Student: The residue that catches my eye is a helix tyrosine with acidic neighbours. It belongs to the target, a barstar domain-containing protein from Eubacteriales.

The target sequence is: MKTLIIDAASIDSMYTIHDRFIAAFDFAECYGETLDSLHDYLCEINKFDAHVKILNNSRLEEAVGAKEAAALRRVLTDTEAENPRFTVEFVD

The starting antibody Fv, numbered sequentially along each chain, is: VH: EVQLVESGGGLVQPGGSLRLSCAASGFTISDYEIHWVRQAPGKGLEWVGWIDADNDHTNYADSVKGRFTISADTSKNTAYLQMNSLRAEDTAVYYCARLDHPDPTSGRFMRALDYWGQGTLVTVSS VL: DIQMTQSPSSLSASVGDRVTITCRASQDIYIKLAWYQQKPGKAPKLLIYSASNLYSGVPSRFSGSGSGTDFTLTISSLQPEDFATYYCQQYLYKPRTFGQGTKVEIK

In silico complex, binder last:
Amino acid sequence: MKTLIIDAASIDSMYTIHDRFIAAFDFAECYGETLDSLHDYLCEINKFDAHVKILNNSRLEEAVGAKEAAALRRVLTDTEAENPRFTVEFVD
Amino acid sequence: EVQLVESGGGLVQPGGSLRLSCAASGFTISDYEIHWVRQAPGKGLEWVGWIDADNDHTNYADSVKGRFTISADTSKNTAYLQMNSLRAEDTAVYYCARLDHPDPTSGRFMRALDYWGQGTLVTVSS
Amino acid sequence: DIQMTQSPSSLSASVGDRVTITCRASQDIYIKLAWYQQKPGKAPKLLIYSASNLYSGVPSRFSGSGSGTDFTLTISSLQPEDFATYYCQQYLYKPRTFGQGTKVEIK
């Protein structure tokens, strides 16, 4: 099982979010660094269980912007519904 | 050619205010993040904050949050650092720098500060 | 905050020497590390990004390596123009933090 903990207080842009996912799940060099690519890559995880924990979830809008925060949360929850190996949790 | 020029530094009393300018040429600031980094005399580098001028989205180090405001005027291709409630520990050379130029060899964004201005000195002293 | 600890704090070396500077992060930063060179009275210049990628126009005598917490900048054959202070910087966690610097003096 691979676990990625993202504290929203430690995030200053969506690029940092992508970097954390790349580092934790070893995404390929062709990863597009978009939310669509993130969704695709997370849905294709099949060799390990993956868990993402978002700390200070209420600060995510401050970190990446309101529109991007909502889109990121939707990608993660959609992936949890679509890939039985992937789970996500949002904590304050 | 890419260039950043800071201006507006000087001597100010504690509790005072000062506005720094970062004039960019050779690129459009709304296409990049503009970062502010400071260096106290004889000390190392400290990140202050940044602006994405296209989205008017900013981020700040905790040490300056609530006192400093970063803004941009895209019509003048210039970023600003408004410094309020200045303290002696804010004394530093202030640099502006550009983030995120694709490496021509790999095509990947670097997310590093590839071009820096010359710096402008701010001295906070009684 | 992620503390970046550089070693040594300063060194003196002769032209032609191989120079190695290390940088240790207080926690895993993957490969999100840059190296900057700063000459006295000048702004920093980018040398290396993503731990090992040489920035365009930087001489090939500079190289970077490492991942996780331990990183190295190497100058394979020191030149007189390499007299400067070198900083590592992590950019995986907010706030982005720099090492305290390594001053390289030419004998």

Tutor: That is target Tyr15. All the structures and binding effects we discuss come from computation, not measurement.

Student: Heavy-chain Arg111 rests on that tyrosine and forms salt bridges with target Asp19 and Glu33, while light-chain Tyr93 lies against target Arg20. Is Arg111→Leu with Tyr93→Gln an improvement or a regression?

Tutor: A large predicted regression, with no reliable pose. Leucine cannot make those salt bridges, a plausible cost, but either swap could be responsible.

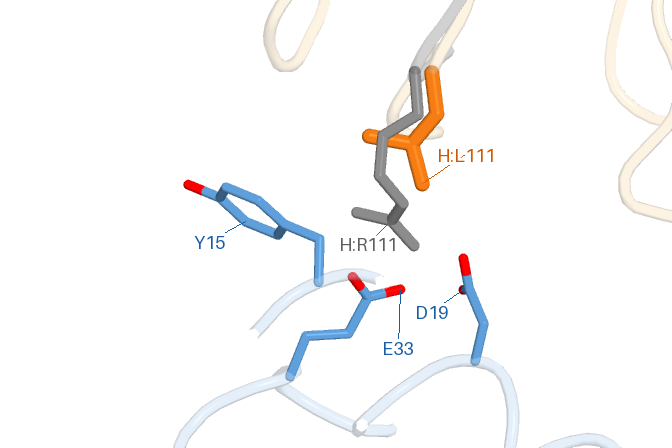
Heavy-chain Arg111→Leu laid onto the earlier pose near target Tyr15, Asp19 and Glu33, with the old side chain gray, the new orange and the target blue. Each close-up shows one of several predicted models, with close polar atoms joined by dashes; some don't hold up in repeat predictions, and the text doesn't count them.

Student: Light-chain Tyr30 covers target Ile22 and Ala23. How does Tyr30→Gly change engagement?

Tutor: Predicted engagement weakens sharply, and the pose becomes uncertain. Glycine presumably leaves that nonpolar helix patch uncovered.

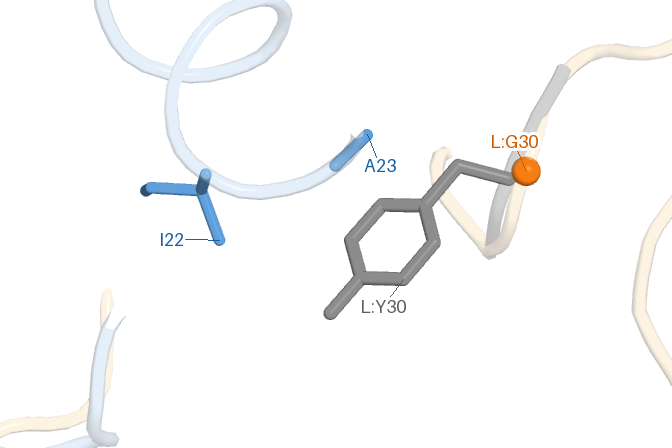
Light-chain Tyr30→Gly beside target Ile22 and Ala23.

Student: Suppose light-chain Tyr30→Asn is introduced over the same patch. What happens to binding?

Tutor: It probably weakens, again without a dependable pose. A short polar amide seems a poor substitute for the ring.

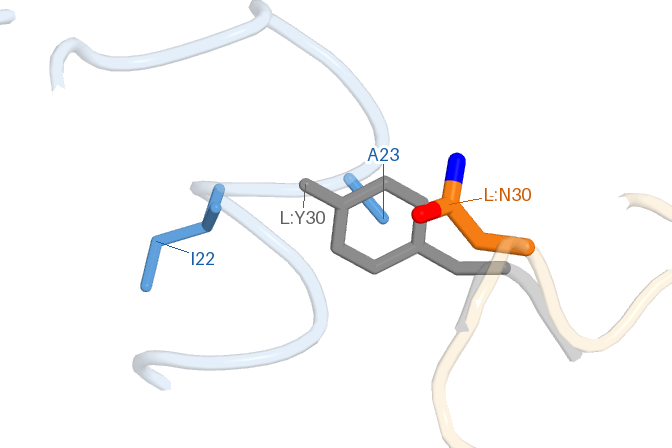
Light-chain Tyr30→Asn beside target Ile22 and Ala23.

Student: Light-chain Leu92 packs against target Asp19 and Arg20, and its backbone hydrogen-bonds to Arg20. True or false: Leu92→Glu binds less tightly?

Tutor: True, as modelled. Glutamate gains a salt bridge to Arg20 but gives up the packing, and light-chain Tyr30 loses its patch. Repulsion from Asp19 may contribute.

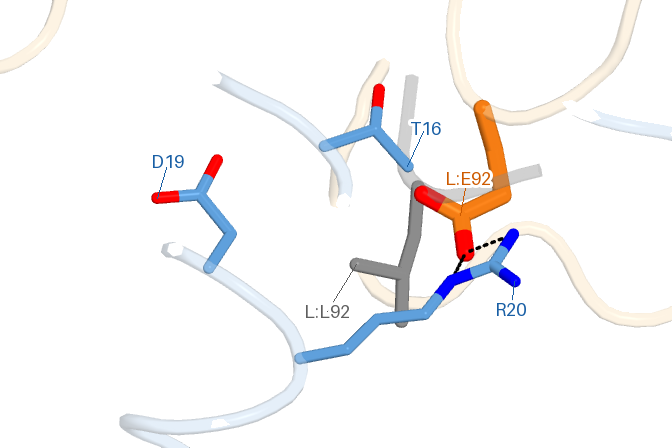
Light-chain Leu92→Glu near target Thr16, Asp19 and Arg20.

Student: Heavy-chain Phe109, in CDR-H3, has no steady target contact. What does Phe109→Arg do to affinity?

Tutor: Predicted affinity increases, making this candidate the current lead. Arginine only grazes target Tyr15, so contacts hardly explain it, though positive charge may suit the acidic surroundings.

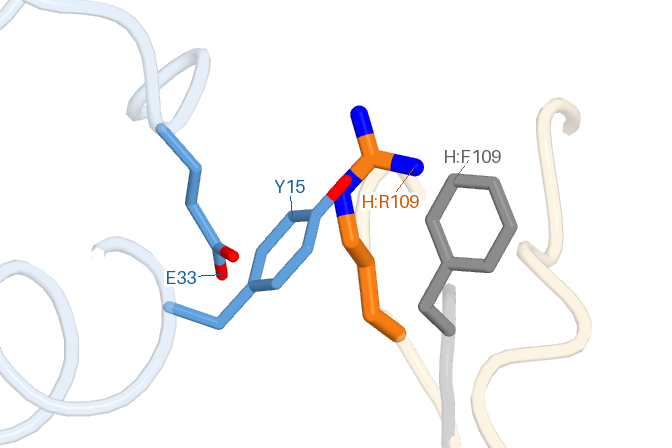
Heavy-chain Phe109→Arg near target Tyr15 and Glu33.

Student: Back at target Ile22 and Ala23, sort light-chain Tyr30→His: stronger binder, weaker binder or no change?

Tutor: A weaker binder, by prediction. Histidine keeps Ala23 but loses Ile22. Together with glycine and asparagine, it suggests that covering both takes a large ring.

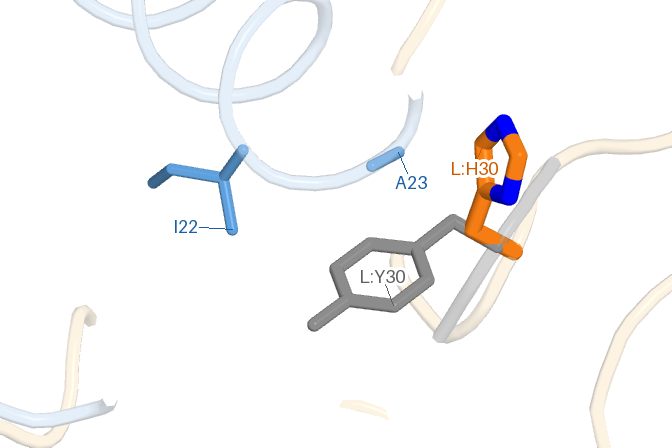
Light-chain Tyr30→His beside target Ile22 and Ala23.

Student: Heavy-chain Arg108 just brushes target Glu29, and light-chain Tyr93 lies on target Arg20. Is Arg108→Ile with Tyr93→Arg a step forward or back?

Tutor: A long step back in the predictions, with no trustworthy pose. One swap removes positive charge near an acid and the other puts it beside an arginine. Either could hurt.

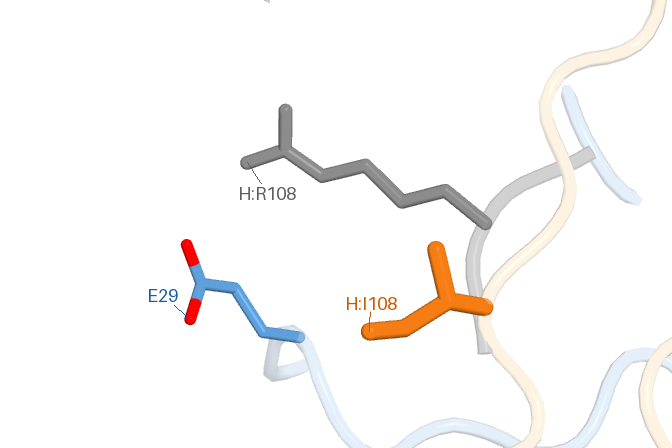
Heavy-chain Arg108→Ile near target Glu29.

Student: The current lead still has light-chain Leu92 against target Asp19 and Arg20. How does Leu92→Phe affect engagement?

Tutor: It strengthens modelled engagement and is carried forward. Phenylalanine keeps leucine's contacts and also reaches target Ala23, although heavy-chain Arg111 loses its bridge to target Glu33. Broad, uncharged packing appears to suit this spot better than glutamate's ion pair.

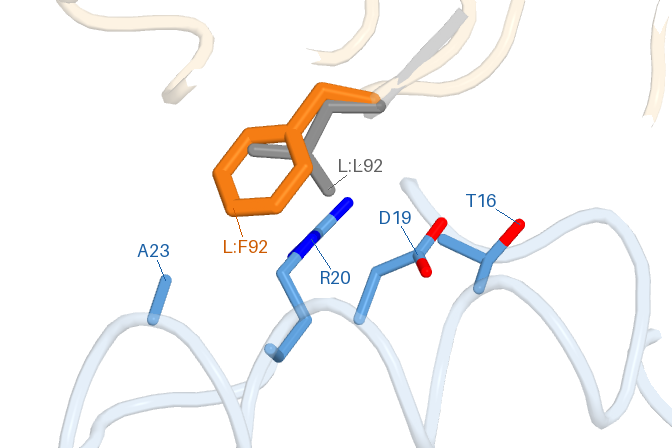
Light-chain Leu92→Phe near target Thr16, Asp19, Arg20 and Ala23.

Student: Light-chain Arg96 forms a salt bridge with target Asp12. Suppose we take Arg96→Ile?

Tutor: Binding is expected to weaken greatly. Isoleucine finds no steady contact, and the bridge from heavy-chain Lys65 to target Glu62 also disappears. Asp12 probably needs a positive partner.

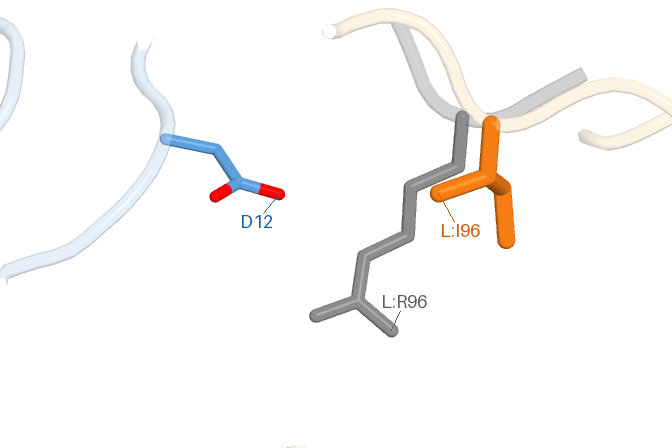
Light-chain Arg96→Ile near target Asp12.

Student: Heavy-chain His57 hydrogen-bonds to the backbone of target Glu62 and sits on Val64 and Gly65. True or false: His57→Asn binds less tightly than the current lead?

Tutor: True, according to the predictions. Asparagine loses the bond and only skims the other two residues. Histidine's ring seems to supply both reach and packing surface.

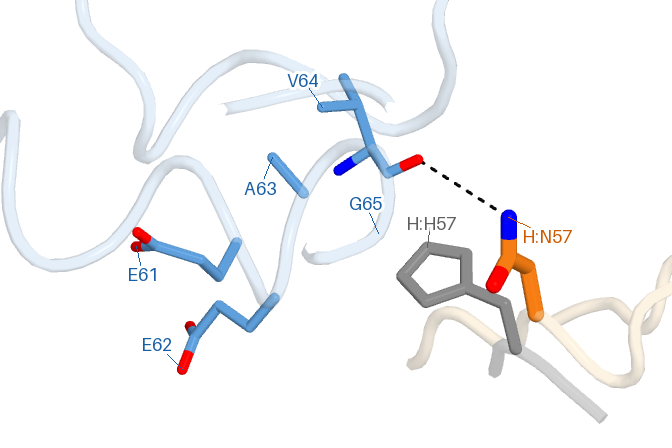
Heavy-chain His57→Asn near target Glu62, Val64 and Gly65.

Student: Returning to the bridge with target Asp12, what is the effect of light-chain Arg96→Tyr on affinity?

Tutor: Computed affinity falls steeply, and no convincing pose emerges. Tyrosine offers bulk and a hydroxyl but, like isoleucine, no charge, which supports the salt-bridge explanation.

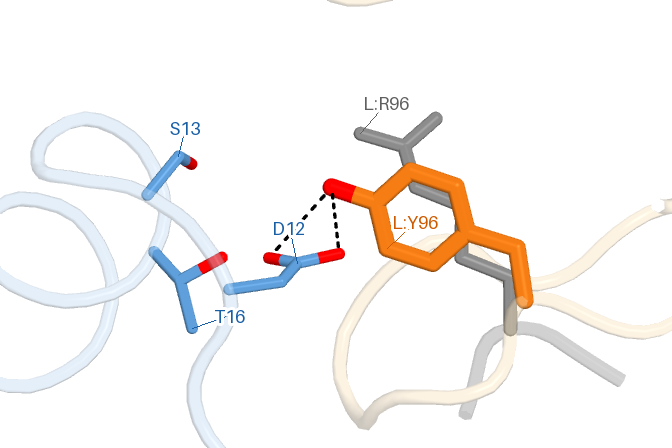
Light-chain Arg96→Tyr near target Asp12, Ser13 and Thr16.

Student: Heavy-chain Asn55 grazes target Glu68, and heavy-chain Asp100 makes no steady contact. Is Asn55→Ser with Asp100→Ser stronger, weaker or unchanged?

Tutor: Predicted stronger, so both swaps join the current lead. Neither serine holds the target. However, heavy-chain His101 now packs against target Tyr15 and hydrogen-bonds to Glu33, while heavy-chain Arg109 bonds to the backbone of target Glu29. Removing an acid may help CDR-H3 settle on this acidic surface, but neither swap can be credited alone.

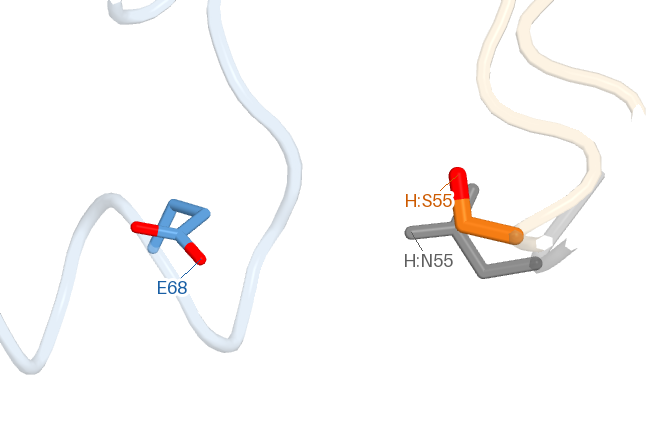
Heavy-chain Asn55→Ser near target Glu68.

Student: Heavy-chain Arg109 now touches target Ile22, forms a salt bridge with Glu33 and bonds to the backbones of Glu29 and Tyr31. Light-chain Lys94 lies along target Ser10, Ile11 and Asp12, with a backbone bond to Ser10. Is Arg109→Val with Lys94→Thr an improvement or a regression?

Tutor: A large predicted regression. Threonine preserves lysine's contacts, but valine only rests on Glu33, and heavy-chain His101 loses its hold. That points toward position 109, though lysine's lost charge may matter too.

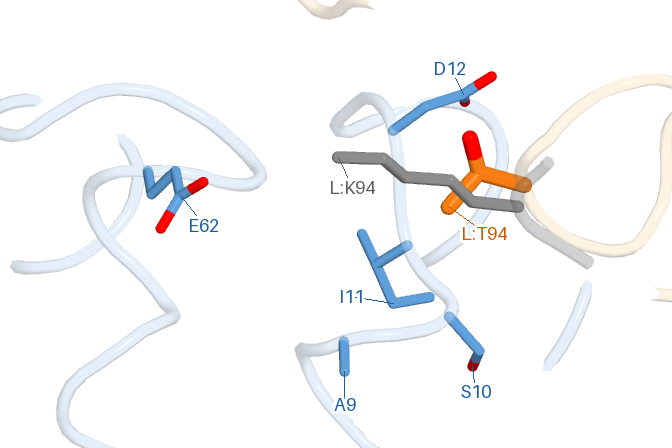
Light-chain Lys94→Thr near target Ser10, Ile11 and Asp12.

Student: Heavy-chain Asn59 bonds to the backbones of target Asp12 and Ala63. Light-chain Phe92 covers target Asp19, Arg20 and Ala23. How does Asn59→Thr with Phe92→Glu change engagement?

Tutor: Modelled engagement weakens severely. Threonine touches Asp12 but makes neither bond. Glutamate again trades packing for a bridge to Arg20, and light-chain Tyr30 again loses its patch. The earlier glutamate candidate implicates position 92, while threonine's share is unknown.

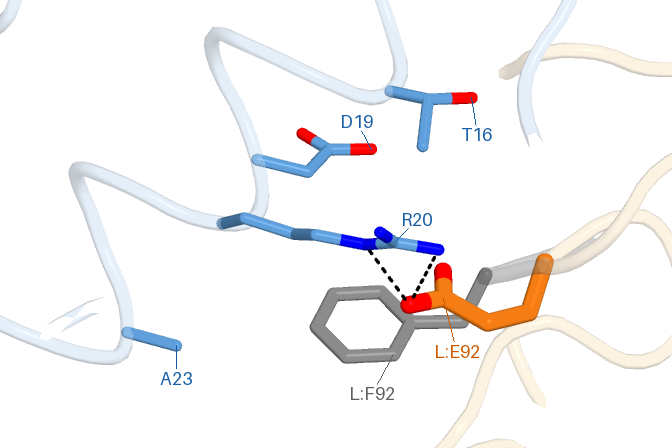
Light-chain Phe92→Glu near target Asp19, Arg20 and Ala23.

Student: In the current lead, heavy-chain Arg111 rests on target Tyr15 and pairs with Asp19. Suppose it becomes Arg111→Lys?

Tutor: Binding probably weakens, although lysine bridges both Asp19 and Glu33 and bonds to Tyr15's backbone. Heavy-chain His101 loses its bond to target Glu33, and heavy-chain Arg109 its bond to target Tyr31. Arginine may fit that network better, but the contacts give no clear explanation.

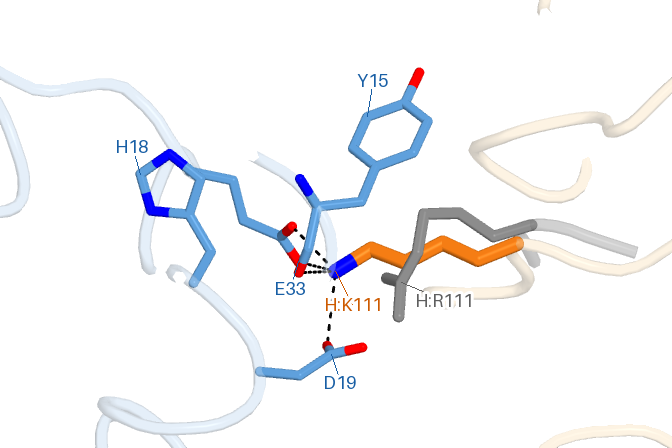
Heavy-chain Arg111→Lys near target Tyr15, Asp19 and Glu33.

Student: Which candidate comes out best overall?

Tutor: The one carrying heavy-chain Asn55→Ser, Asp100→Ser and Phe109→Arg with light-chain Leu92→Phe. It is predicted to bind far better than the start, with a confidently modelled interface.

Its sequence is: VH: EVQLVESGGGLVQPGGSLRLSCAASGFTISDYEIHWVRQAPGKGLEWVGWIDADSDHTNYADSVKGRFTISADTSKNTAYLQMNSLRAEDTAVYYCARLSHPDPTSGRRMRALDYWGQGTLVTVSS VL: DIQMTQSPSSLSASVGDRVTITCRASQDIYIKLAWYQQKPGKAPKLLIYSASNLYSGVPSRFSGSGSGTDFTLTISSLQPEDFATYYCQQYFYKPRTFGQGTKVEIK

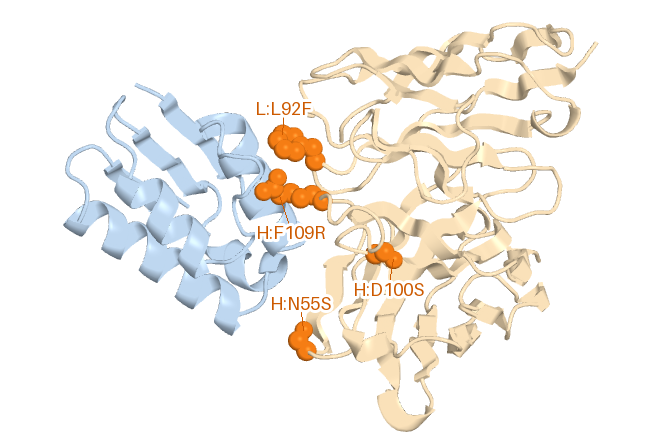
The final complex, with the target pale blue, the binder pale orange and side chains that differ from the start as orange spheres.

Student: So what does this target want from a binder?

Tutor: The predictions favor arginines facing its acids: light-chain 96 at target Asp12, heavy-chain 111 at target Asp19 and Tyr15, and heavy-chain 109 at target Glu33. They favor large aromatics along the helix, with light-chain Tyr30 over target Ile22 and Ala23, and light-chain Phe92 over target Asp19, Arg20 and Ala23. Heavy-chain His57 suits the target backbone around Glu62. The heavy-chain serines at 55 and 100 are supported only as a pair, and keeping heavy-chain Asn59 and light-chain Tyr93 is prudent, though neither is changed alone.

The predictions argue against shrinking light-chain 30, putting an acid at light-chain 92, removing the charge at light-chain 96, or assuming that lysine can stand in for arginine at heavy-chain 111.